# Designing an antibody Fv against a MarR family regulator

The target is a MarR family winged helix-turn-helix transcriptional regulator from Marinobacter.

Target sequence: MKLRTNGIVFQVAELRDNAYDHVSKELRRLGLDDLAPSHGLILITLYRERALSLKDLSVRINKKKSSTTELVDKLIRLGYVEKTASSEDQRVKLVRLTEKSLSHKQDFKALSDSVNGRLYQGFTAEDKRELMRLMNKALANYS

Starting Fv, numbered sequentially along each chain: VH: EVQLQESGPSLVKPSQTLSLTCSVTGDSITDDFYSWIRKFPGNKLEYMGYIAYDGITAYHPSLKSRISITRDTSKNQYYLQLNSVTTEDTATYYCASTVGEVWGAGTTVTVSS VL: DIVLTQSPATLSVTPGDSVSLSCRASQSVSDSLHWYQQKSHESPRLLIKYAKFSLSGIPSRFSGSGSGTDFTLSINSVETEDFGMYFCQQSKSFPYTFGGGTKLEIK

A model of the two together, with the target as the first chain:
């Protein structure tokens, strides 16, 4: 088994692009074709974490703050999220889910399960943990 | 399976406070929006307000001075309190989850002397 | 407040007919428009959410369409259990509002 290790960045980009194509097809199938894959990633993140600042959200989805702002602005226009002041510090604005997003929660869960099911086909639980450990190790070198 | 059930008095005198309870099973009230909706004689429906998953409430402007929606997450219940009722508050009161996907059976409240 | 106007107020049909119920909003509600059925002595039942999404357990003869200000609930081949009241409701802008209803009755 011979693996080329020099091209991992290209392989990661191909993996992401293929996963995004899968997400786009699933969003269209679900009738949620007003959304792009990066919007789905934001919503899934907020289902898990409830509310996040734009800064924290951009870290979670691995995008520039300006790109995250554009995605969030579209989600606001479509009615999926809103900004609210933090109860702990009113100078901080948090992005939170609306009733519309919660009404589609099961669709986004099914979408997430579909993507992960395809991604991890043939993986053991140990394989999944090791992949995440090694990816995080590599990412830490660029922090 | 999510189920909602209203409980409370069927008769309230004018100027008193109407208090209703919604008991929720099959889901946590911290995971959705929960609302109170009433139906007047003559089949008119009014969305009274909601309590969101994070505890933030919204109330119909015409009721804002009289209404309170609260919850007890340990009992998985949420509540309607409507102060200073009049005969115009006679209605069937429903609790409901997000976008009305699940409704309680409704409880008819009559306001009269 | 956003006013929802339902038409017709009453629709008399024979079982097996196909029908369309209209809901018009006084301003755009985007896709935040929902359809309910309410039979005598029952709670409202959500049929269609966000203009076009059928709820689990709703017969396929029910479908919704439209966006913005003009919305339609379609019933393909009305059955005897379909008679009753139909309401639209918007959740775009608070306070959320309901239409006045359409009564579907046997001819």
């Amino acid at each position: 088994m011979k693996l080329r290790t020099n091209g991992i960045v290209f392989q990661v980009a191909e993996l992401r692009d293929n996963a995004y194509d899968h997400v786009s097809k699933e969003l269209r199938r679900l009738g949620l074709d007003d959304l792009a894959p990066s919007h789905g990633l934001i919503l899934i993140t907020l289902y898990r974490e409830r509310a996040l600042s734009l800064k924290d959200l951009s870290v979670r989805i691995n995008k520039k703050k300006s790109s995250t702002t554009e995605l969030v602005d579209k989600l606001i226009r479509l009615g999926y999220v809103e900004k609210t002041a933090s109860s702990e510090d009113q100078r901080v604005k948090l992005v939170r889910l609306t009733e519309k997003s919660l009404s589609h929660k099961q669709d986004f869960k099914a979408l997430s399960d579909s993507v992960n099911g395809r991604l991890y086909q043939g993986f053991t639980a140990e394989d999944k943990r090791e992949l995440m450990r090694l990816m995080n190790k590599a990412l830490a070198n660029y922090s | 399976e999510v189920q909602l059930q209203e409980s409370g008095p069927s008769l309230v005198k004018p100027s008193q406070t109407l208090s209703l309870t919604c008991s929720v099973t099959g889901d946590s009230i911290t995971d959705d929006f929960y609302s109170w909706i009433r139906k007047f004689p003559g089949n008119k429906l009014e969305y009274m307000g909601y309590i969101a998953y994070d505890g933030i409430t919204a109330y119909h402007p015409s009721l804002k001075s009289r209404i309170s929606i609260t919850r007890d997450t340990s009992k998985n219940q949420y509540y309607l309190q409507l102060n200073s009722v009049t005969t115009e508050d006679t209605a069937t009161y429903y609790c409901a989850s997000t976008v009305g996907e699940v409704w309680g059976a409704g409880t008819t409240v009559t306001v009269s002397s | 407040d956003i006013v929802l106007t339902q038409s017709p107020a009453t629709l008399s049909v024979t079982p097996g007919d196909s029908v369309s119920l209209s809901c018009r909003a006084s301003q755009s509600v985007s896709d935040s428009l929902h359809w309910y059925q309410q039979k005598s002595h029952e709670s409202p039942r959500l049929l269609i959410k966000y203009a076009k999404f059928s709820l689990s357990g709703i017969p396929s003869r029910f479908s919704g369409s439209g966006s913005g200000t003009d919305f339609t609930l379609s019933i393909n081949s009305v059955e005897t259990e379909d008679f009753g009241m139909y309401f639209c409701q918007q959740s775009k802008s608070f306070p959320y509002t309901f239409g006045g209803g359409t009564k579907l009755e046997i001819k």

Every structure and outcome here is a computed prediction, and none comes from measurement.

## The light chain's CDR-L2 and the heavy chain loops

Light F53→N is predicted to bind far worse than the starting design. In CDR-L2, the phenylalanine ring lies against target G31, L32 and H104. Asparagine is smaller and polar, and probably cannot cover this patch as a ring does. The variant has no reliable modelled pose, and the starting sequence remains the working design.

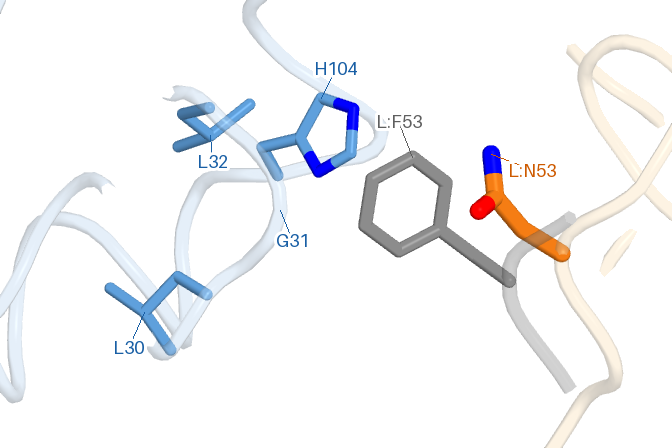
Light F53→N near target L30, G31, L32 and H104, with the old side chain in gray, the new one in orange and target residues in blue. Here and below, any dashes link polar atoms that lie close in one sampled model; the text goes by what most predictions agree on, which may be fewer bonds.

With heavy V99→R / heavy E101→S / light Y50→S, predicted binding is greatly reduced. In the working design, heavy V99 of CDR-H3 rests on target E99 and hydrogen-bonds to it through its own backbone, heavy E101 grazes target S103, and light Y50 holds target K100. Arginine might seem a natural partner for a glutamate, but the variant cannot be placed with confidence, and the three effects cannot be separated.

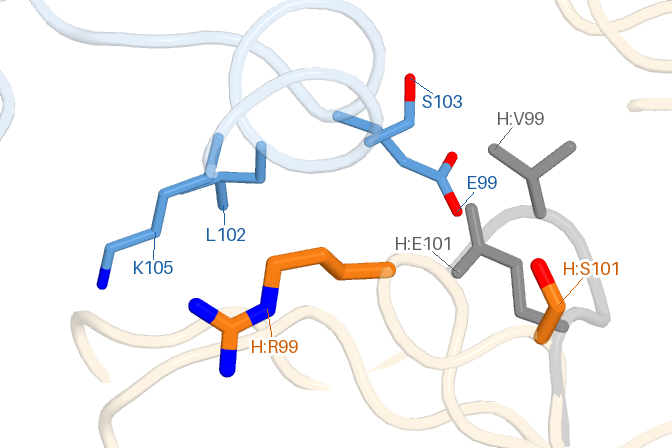
Heavy V99→R / heavy E101→S, laid onto the working design's pose near target E99, L102, S103 and K105.

Light Y50→S alone is also predicted to bind far more weakly. This CDR-L2 tyrosine lies against target K100 and hydrogen-bonds to its backbone. Serine keeps a hydroxyl but probably lacks the reach and surface for either job, and no dependable pose emerges. This mutation could account for the previous loss, though that does not show the heavy chain mutations were harmless.

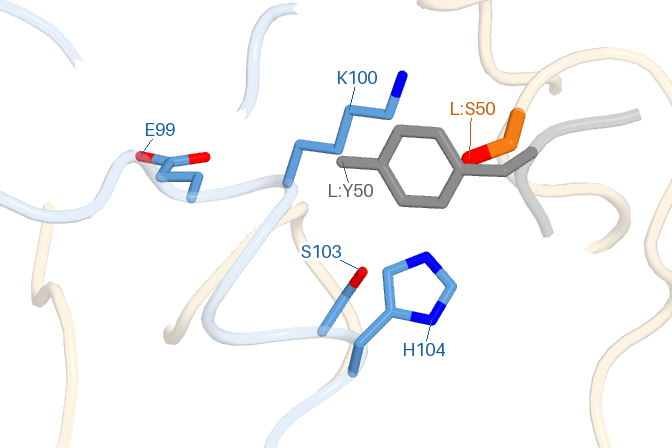
Light Y50→S beside target E99, K100, S103 and H104.

Heavy Y53→T / light D31→W is expected to hurt greatly. Heavy Y53, in CDR-H2, nestles against target R50, L97 and L102 and hydrogen-bonds to the backbone of that L97. Light D31, in CDR-L1, forms a salt bridge with target K100. Threonine lacks the ring and tryptophan lacks the charge, so either could be responsible, and the modelled complex is too uncertain to tell.

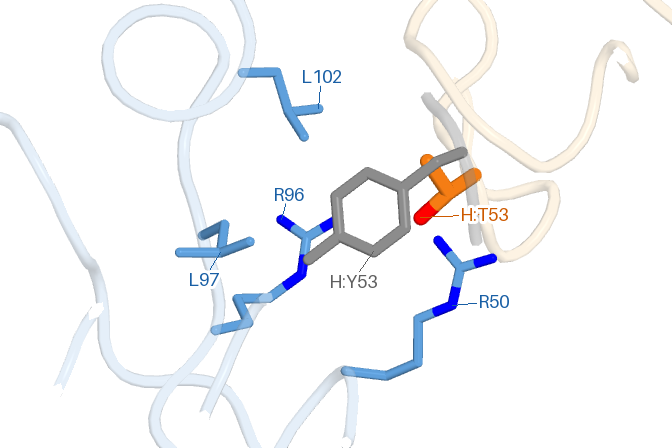
Heavy Y53→T, laid onto the working design's pose among target R50, R96, L97 and L102.

The variant heavy T98→N / light Y50→D / light F53→V is predicted to bind much worse. It alters the CDR-H3 threonine that touches target S103 and strips CDR-L2 of the rings that cover target K100, G31, L32 and H104. No trustworthy pose results. Losing the rings is a plausible cause, given the single mutations at those positions. The working design is still the starting one.

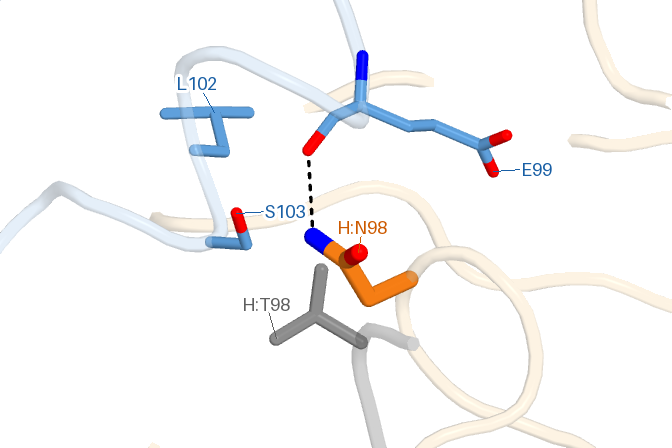
Heavy T98→N next to target E99, L102 and S103.

## CDR-H1 and CDR-H2

Heavy D31→N / heavy I56→S is predicted to bind better and becomes the working design. At heavy position 31, in CDR-H1, a salt bridge with target R50 becomes a neutral hydrogen bond. In CDR-H2, the serine hydrogen-bonds to target R96, which isoleucine only brushed. Heavy Y53 and D54 also gain packing against target R96, as does heavy T98 against target L102. A closer overall fit may outweigh the lost charge pair, but neither mutation can be credited alone.

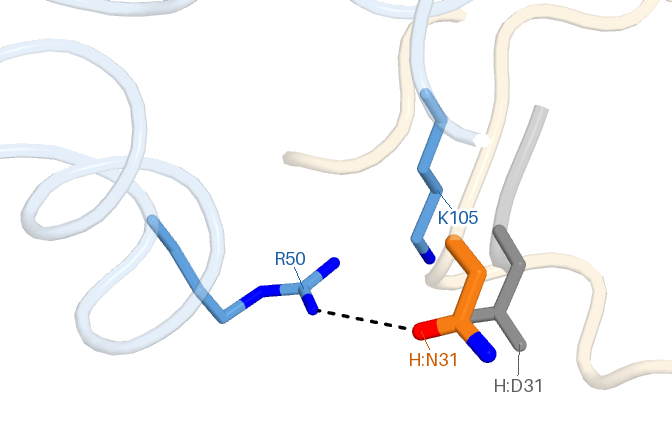
Heavy D31→N with target R50 and K105.

Predicted binding is improved again by heavy D32→G, which is carried forward. Aspartate and glycine alike only skim target L102, and heavy E101 loses some packing against target S103, so the contacts do not explain the gain. Glycine may let CDR-H1 adopt a more comfortable backbone shape.

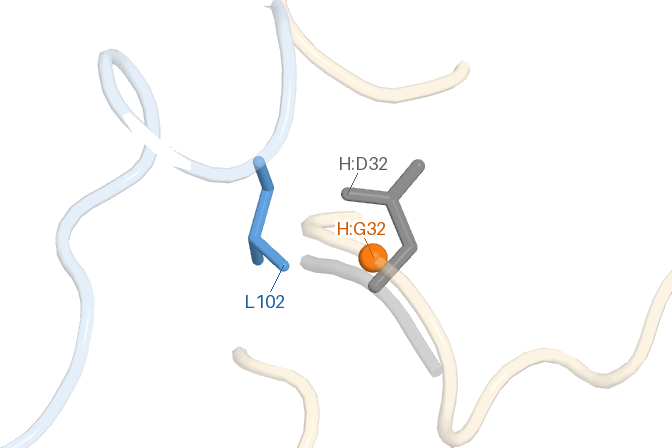
Heavy D32→G near target L102.

## The light chain near target K100 and H104

Light D31→G / light Y50→L / light F53→Y is predicted to bind far more weakly and is set aside. Glycine gives up the salt bridge with target K100. Leucine touches target K100 and H104 but cannot make the tyrosine's hydrogen bond. The new light Y53 keeps contact with target H104 and hydrogen-bonds to the backbone of target L30, yet no longer covers target G31 and L32. Light K52 also loses its bond to the target G31 backbone. The new contacts, including heavy V99 against target S103, apparently do not repay these losses.

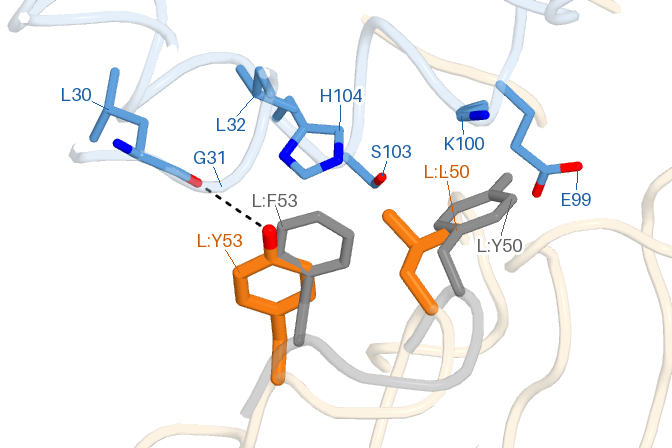
Light F53→Y / light Y50→L facing target L30, G31, L32, K100 and H104.

## CDR-H2 and the CDR3 loops

Heavy S56→I / heavy E101→R / light F94→M is expected to help, and all three mutations enter the working design. The restored isoleucine lies against target R96 in place of serine's hydrogen bond, and the backbone of heavy Y53 gains a hydrogen bond to target R50. Heavy R101 makes no lasting target contact, where glutamate grazed target S103. Neither residue at light position 94, in CDR-L3, makes one either. The source of the gain is unresolved, but serine at heavy position 56 is evidently dispensable.

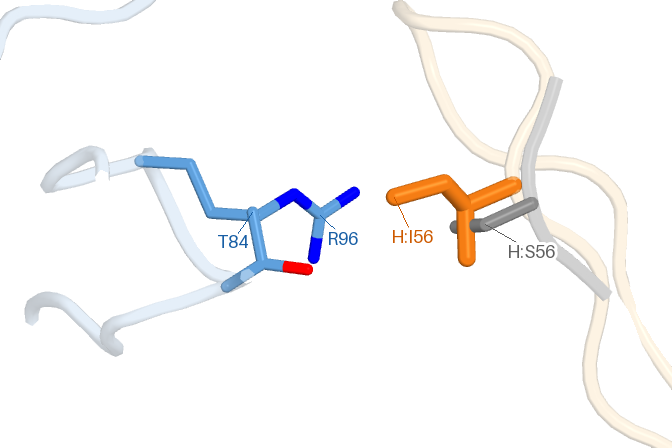
Heavy S56→I beside target T84 and R96.

## Both chains along target R96 to S103

For heavy F33→I / light K49→L, predicted binding is sharply reduced. Heavy F33, in CDR-H1, spreads over target T98, E99 and L102, while light K49, a framework residue, hydrogen-bonds to the backbone of target S103. Isoleucine is hydrophobic but has no flat face, and a leucine side chain cannot donate a hydrogen bond. Either loss may matter, and the variant settles into no convincing pose.

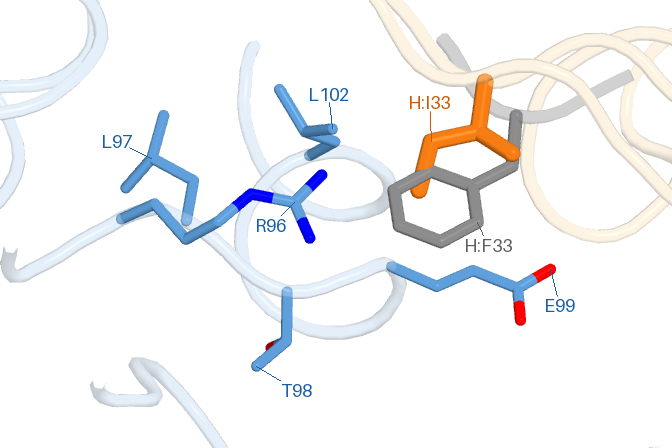
Heavy F33→I against target T98, E99, L102 and their neighbours.

Heavy T98→P / light Y50→F is predicted to bind worse. The threonine by now touches target E99, L102 and S103, whereas proline only just reaches E99. Phenylalanine stays against target K100 but, lacking a hydroxyl, loses the hydrogen bond to its backbone. The setback is milder than in variants that remove the light Y50 ring, which suggests that the ring itself is useful, although the accompanying mutations differ.

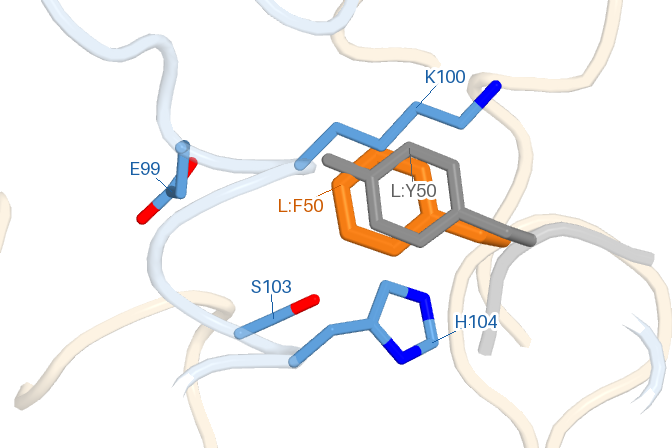
Light Y50→F alongside target E99, K100, S103 and H104.

Heavy D54→G / light Y96→I is expected to hurt badly. Heavy D54, in CDR-H2, forms a salt bridge with target R96, while light Y96, in CDR-L3, makes only glancing contact with target E99. Removing the charge pair is the more obvious explanation, but with no reliable pose and neither mutation tried alone, it remains an inference.

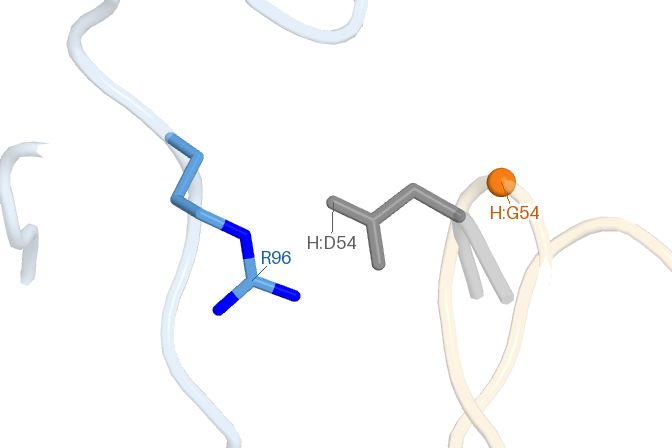
Heavy D54→G, laid onto the working design's pose next to target R96.

On its own, heavy T98→F is predicted to bind more weakly. Phenylalanine keeps contact with target E99 but loses target L102 and S103, and the neighbouring heavy V99 loses its backbone hydrogen bond to target E99. Light K49 picks up some packing against target S103. The larger side chain thus touches less of the helix, perhaps because it displaces CDR-H3 from a spot that suits compact threonine.

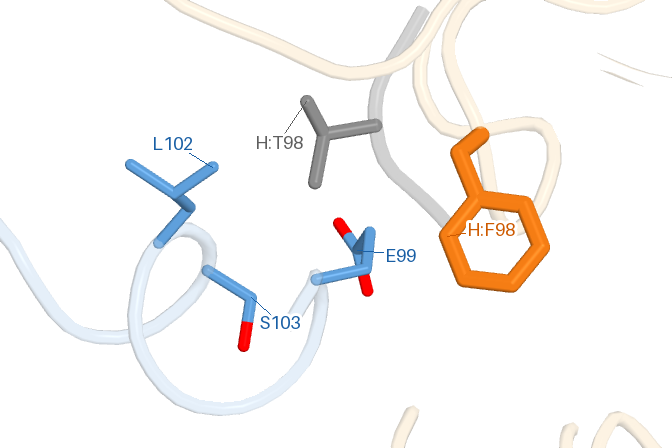
Heavy T98→F facing target E99, L102 and S103.

## The heavy chain around target R50

Heavy Y53→R is predicted to bind far worse. Arginine still lies against target R50 and L102, but it trades the tyrosine's hydrogen bonds with target R50 and L97 for bonds to the backbone of target L46 and Y47. It also loses the packing against target L97 and brings a positive charge close to target R50. Heavy N31 gains a hydrogen bond to that arginine, while heavy I56 slips off target R96. Charge repulsion and the missing ring probably outweigh the new bonds.

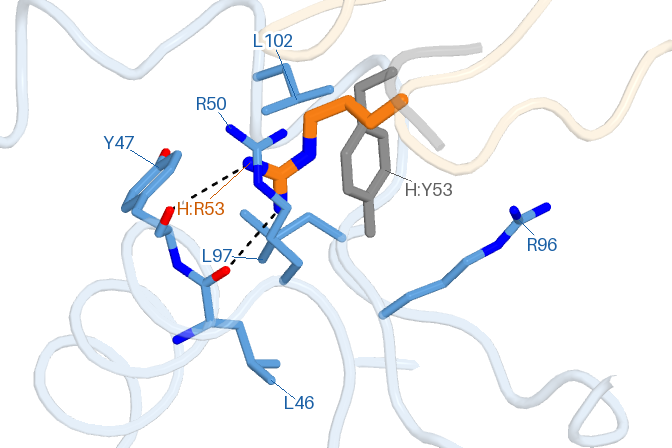
Heavy Y53→R among target L46, Y47, R50, R96, L97 and L102.

With heavy N31→D / heavy Y53→S, predicted binding is greatly reduced. In the working design, heavy N31 only brushes target R50, L102 and K105, and aspartate restores the salt bridge with R50. Serine, however, retains just a faint touch on target L102 from the tyrosine's whole network. Heavy F33 also loses target T98, and heavy I56 loses target R96. As with threonine and arginine at heavy position 53, the absent tyrosine is a likely cause, and the working design stays as it is.

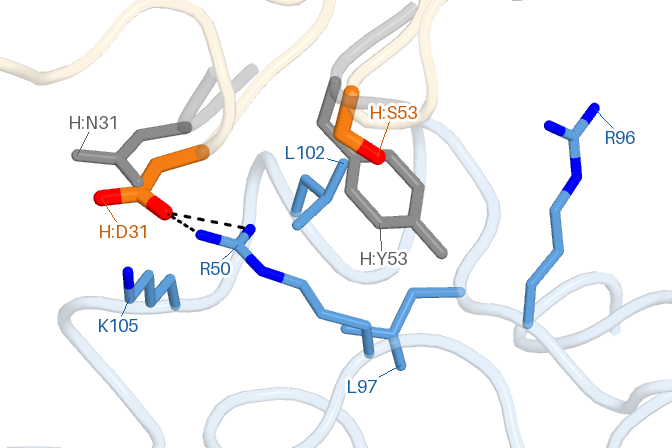
Heavy Y53→S / heavy N31→D with target R50, R96, L97, L102 and K105.

## The whole interface

The best design carries heavy D31→N / heavy D32→G / heavy E101→R / light F94→M, with heavy position 56 back at isoleucine. It is predicted to bind far more tightly than the starting design, and its interface is modelled with confidence.

Final sequence: VH: EVQLQESGPSLVKPSQTLSLTCSVTGDSITNGFYSWIRKFPGNKLEYMGYIAYDGITAYHPSLKSRISITRDTSKNQYYLQLNSVTTEDTATYYCASTVGRVWGAGTTVTVSS VL: DIVLTQSPATLSVTPGDSVSLSCRASQSVSDSLHWYQQKSHESPRLLIKYAKFSLSGIPSRFSGSGSGTDFTLSINSVETEDFGMYFCQQSKSMPYTFGGGTKLEIK

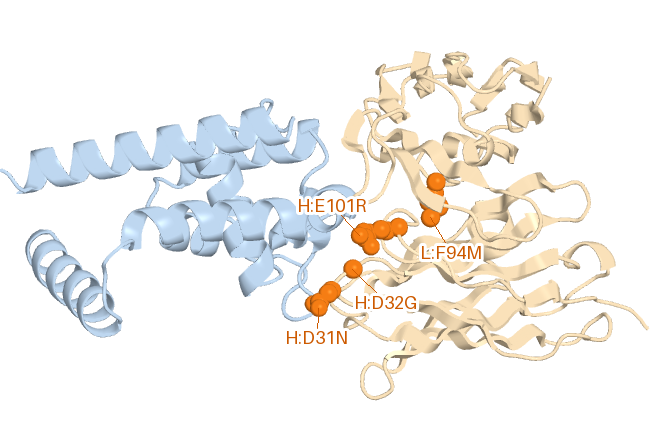
The whole final complex, with the target in pale blue, the binder in pale orange and side chains that differ from the start as orange spheres.

Against this target, the predictions favor aromatic side chains at the main contacts: heavy Y53 against target R50, L97 and L102, light Y50 against target K100, and light F53 over target G31, L32 and H104. Each is supported by a single mutation, and both tyrosines also hydrogen-bond to the target backbone. At heavy position 98, compact threonine is favored over bulky phenylalanine.

Other preferences are less certain because they rest on contacts and combined mutations. These include a ring at heavy F33, valine at heavy V99, and acidic side chains at heavy D54 and light D31, facing target R96 and K100 respectively. Light K49 and K52 supply hydrogen bond donors for the target backbone.

The predicted gains come from variants that leave all these residues intact and change the periphery, with glycine at heavy position 32 the only gain traced to one mutation. A salt bridge to target R50 appears optional. The predictions argue against swapping the contact rings for small or aliphatic side chains, placing a positive charge at heavy position 53, or crowding CDR-H3 where it meets the target helix.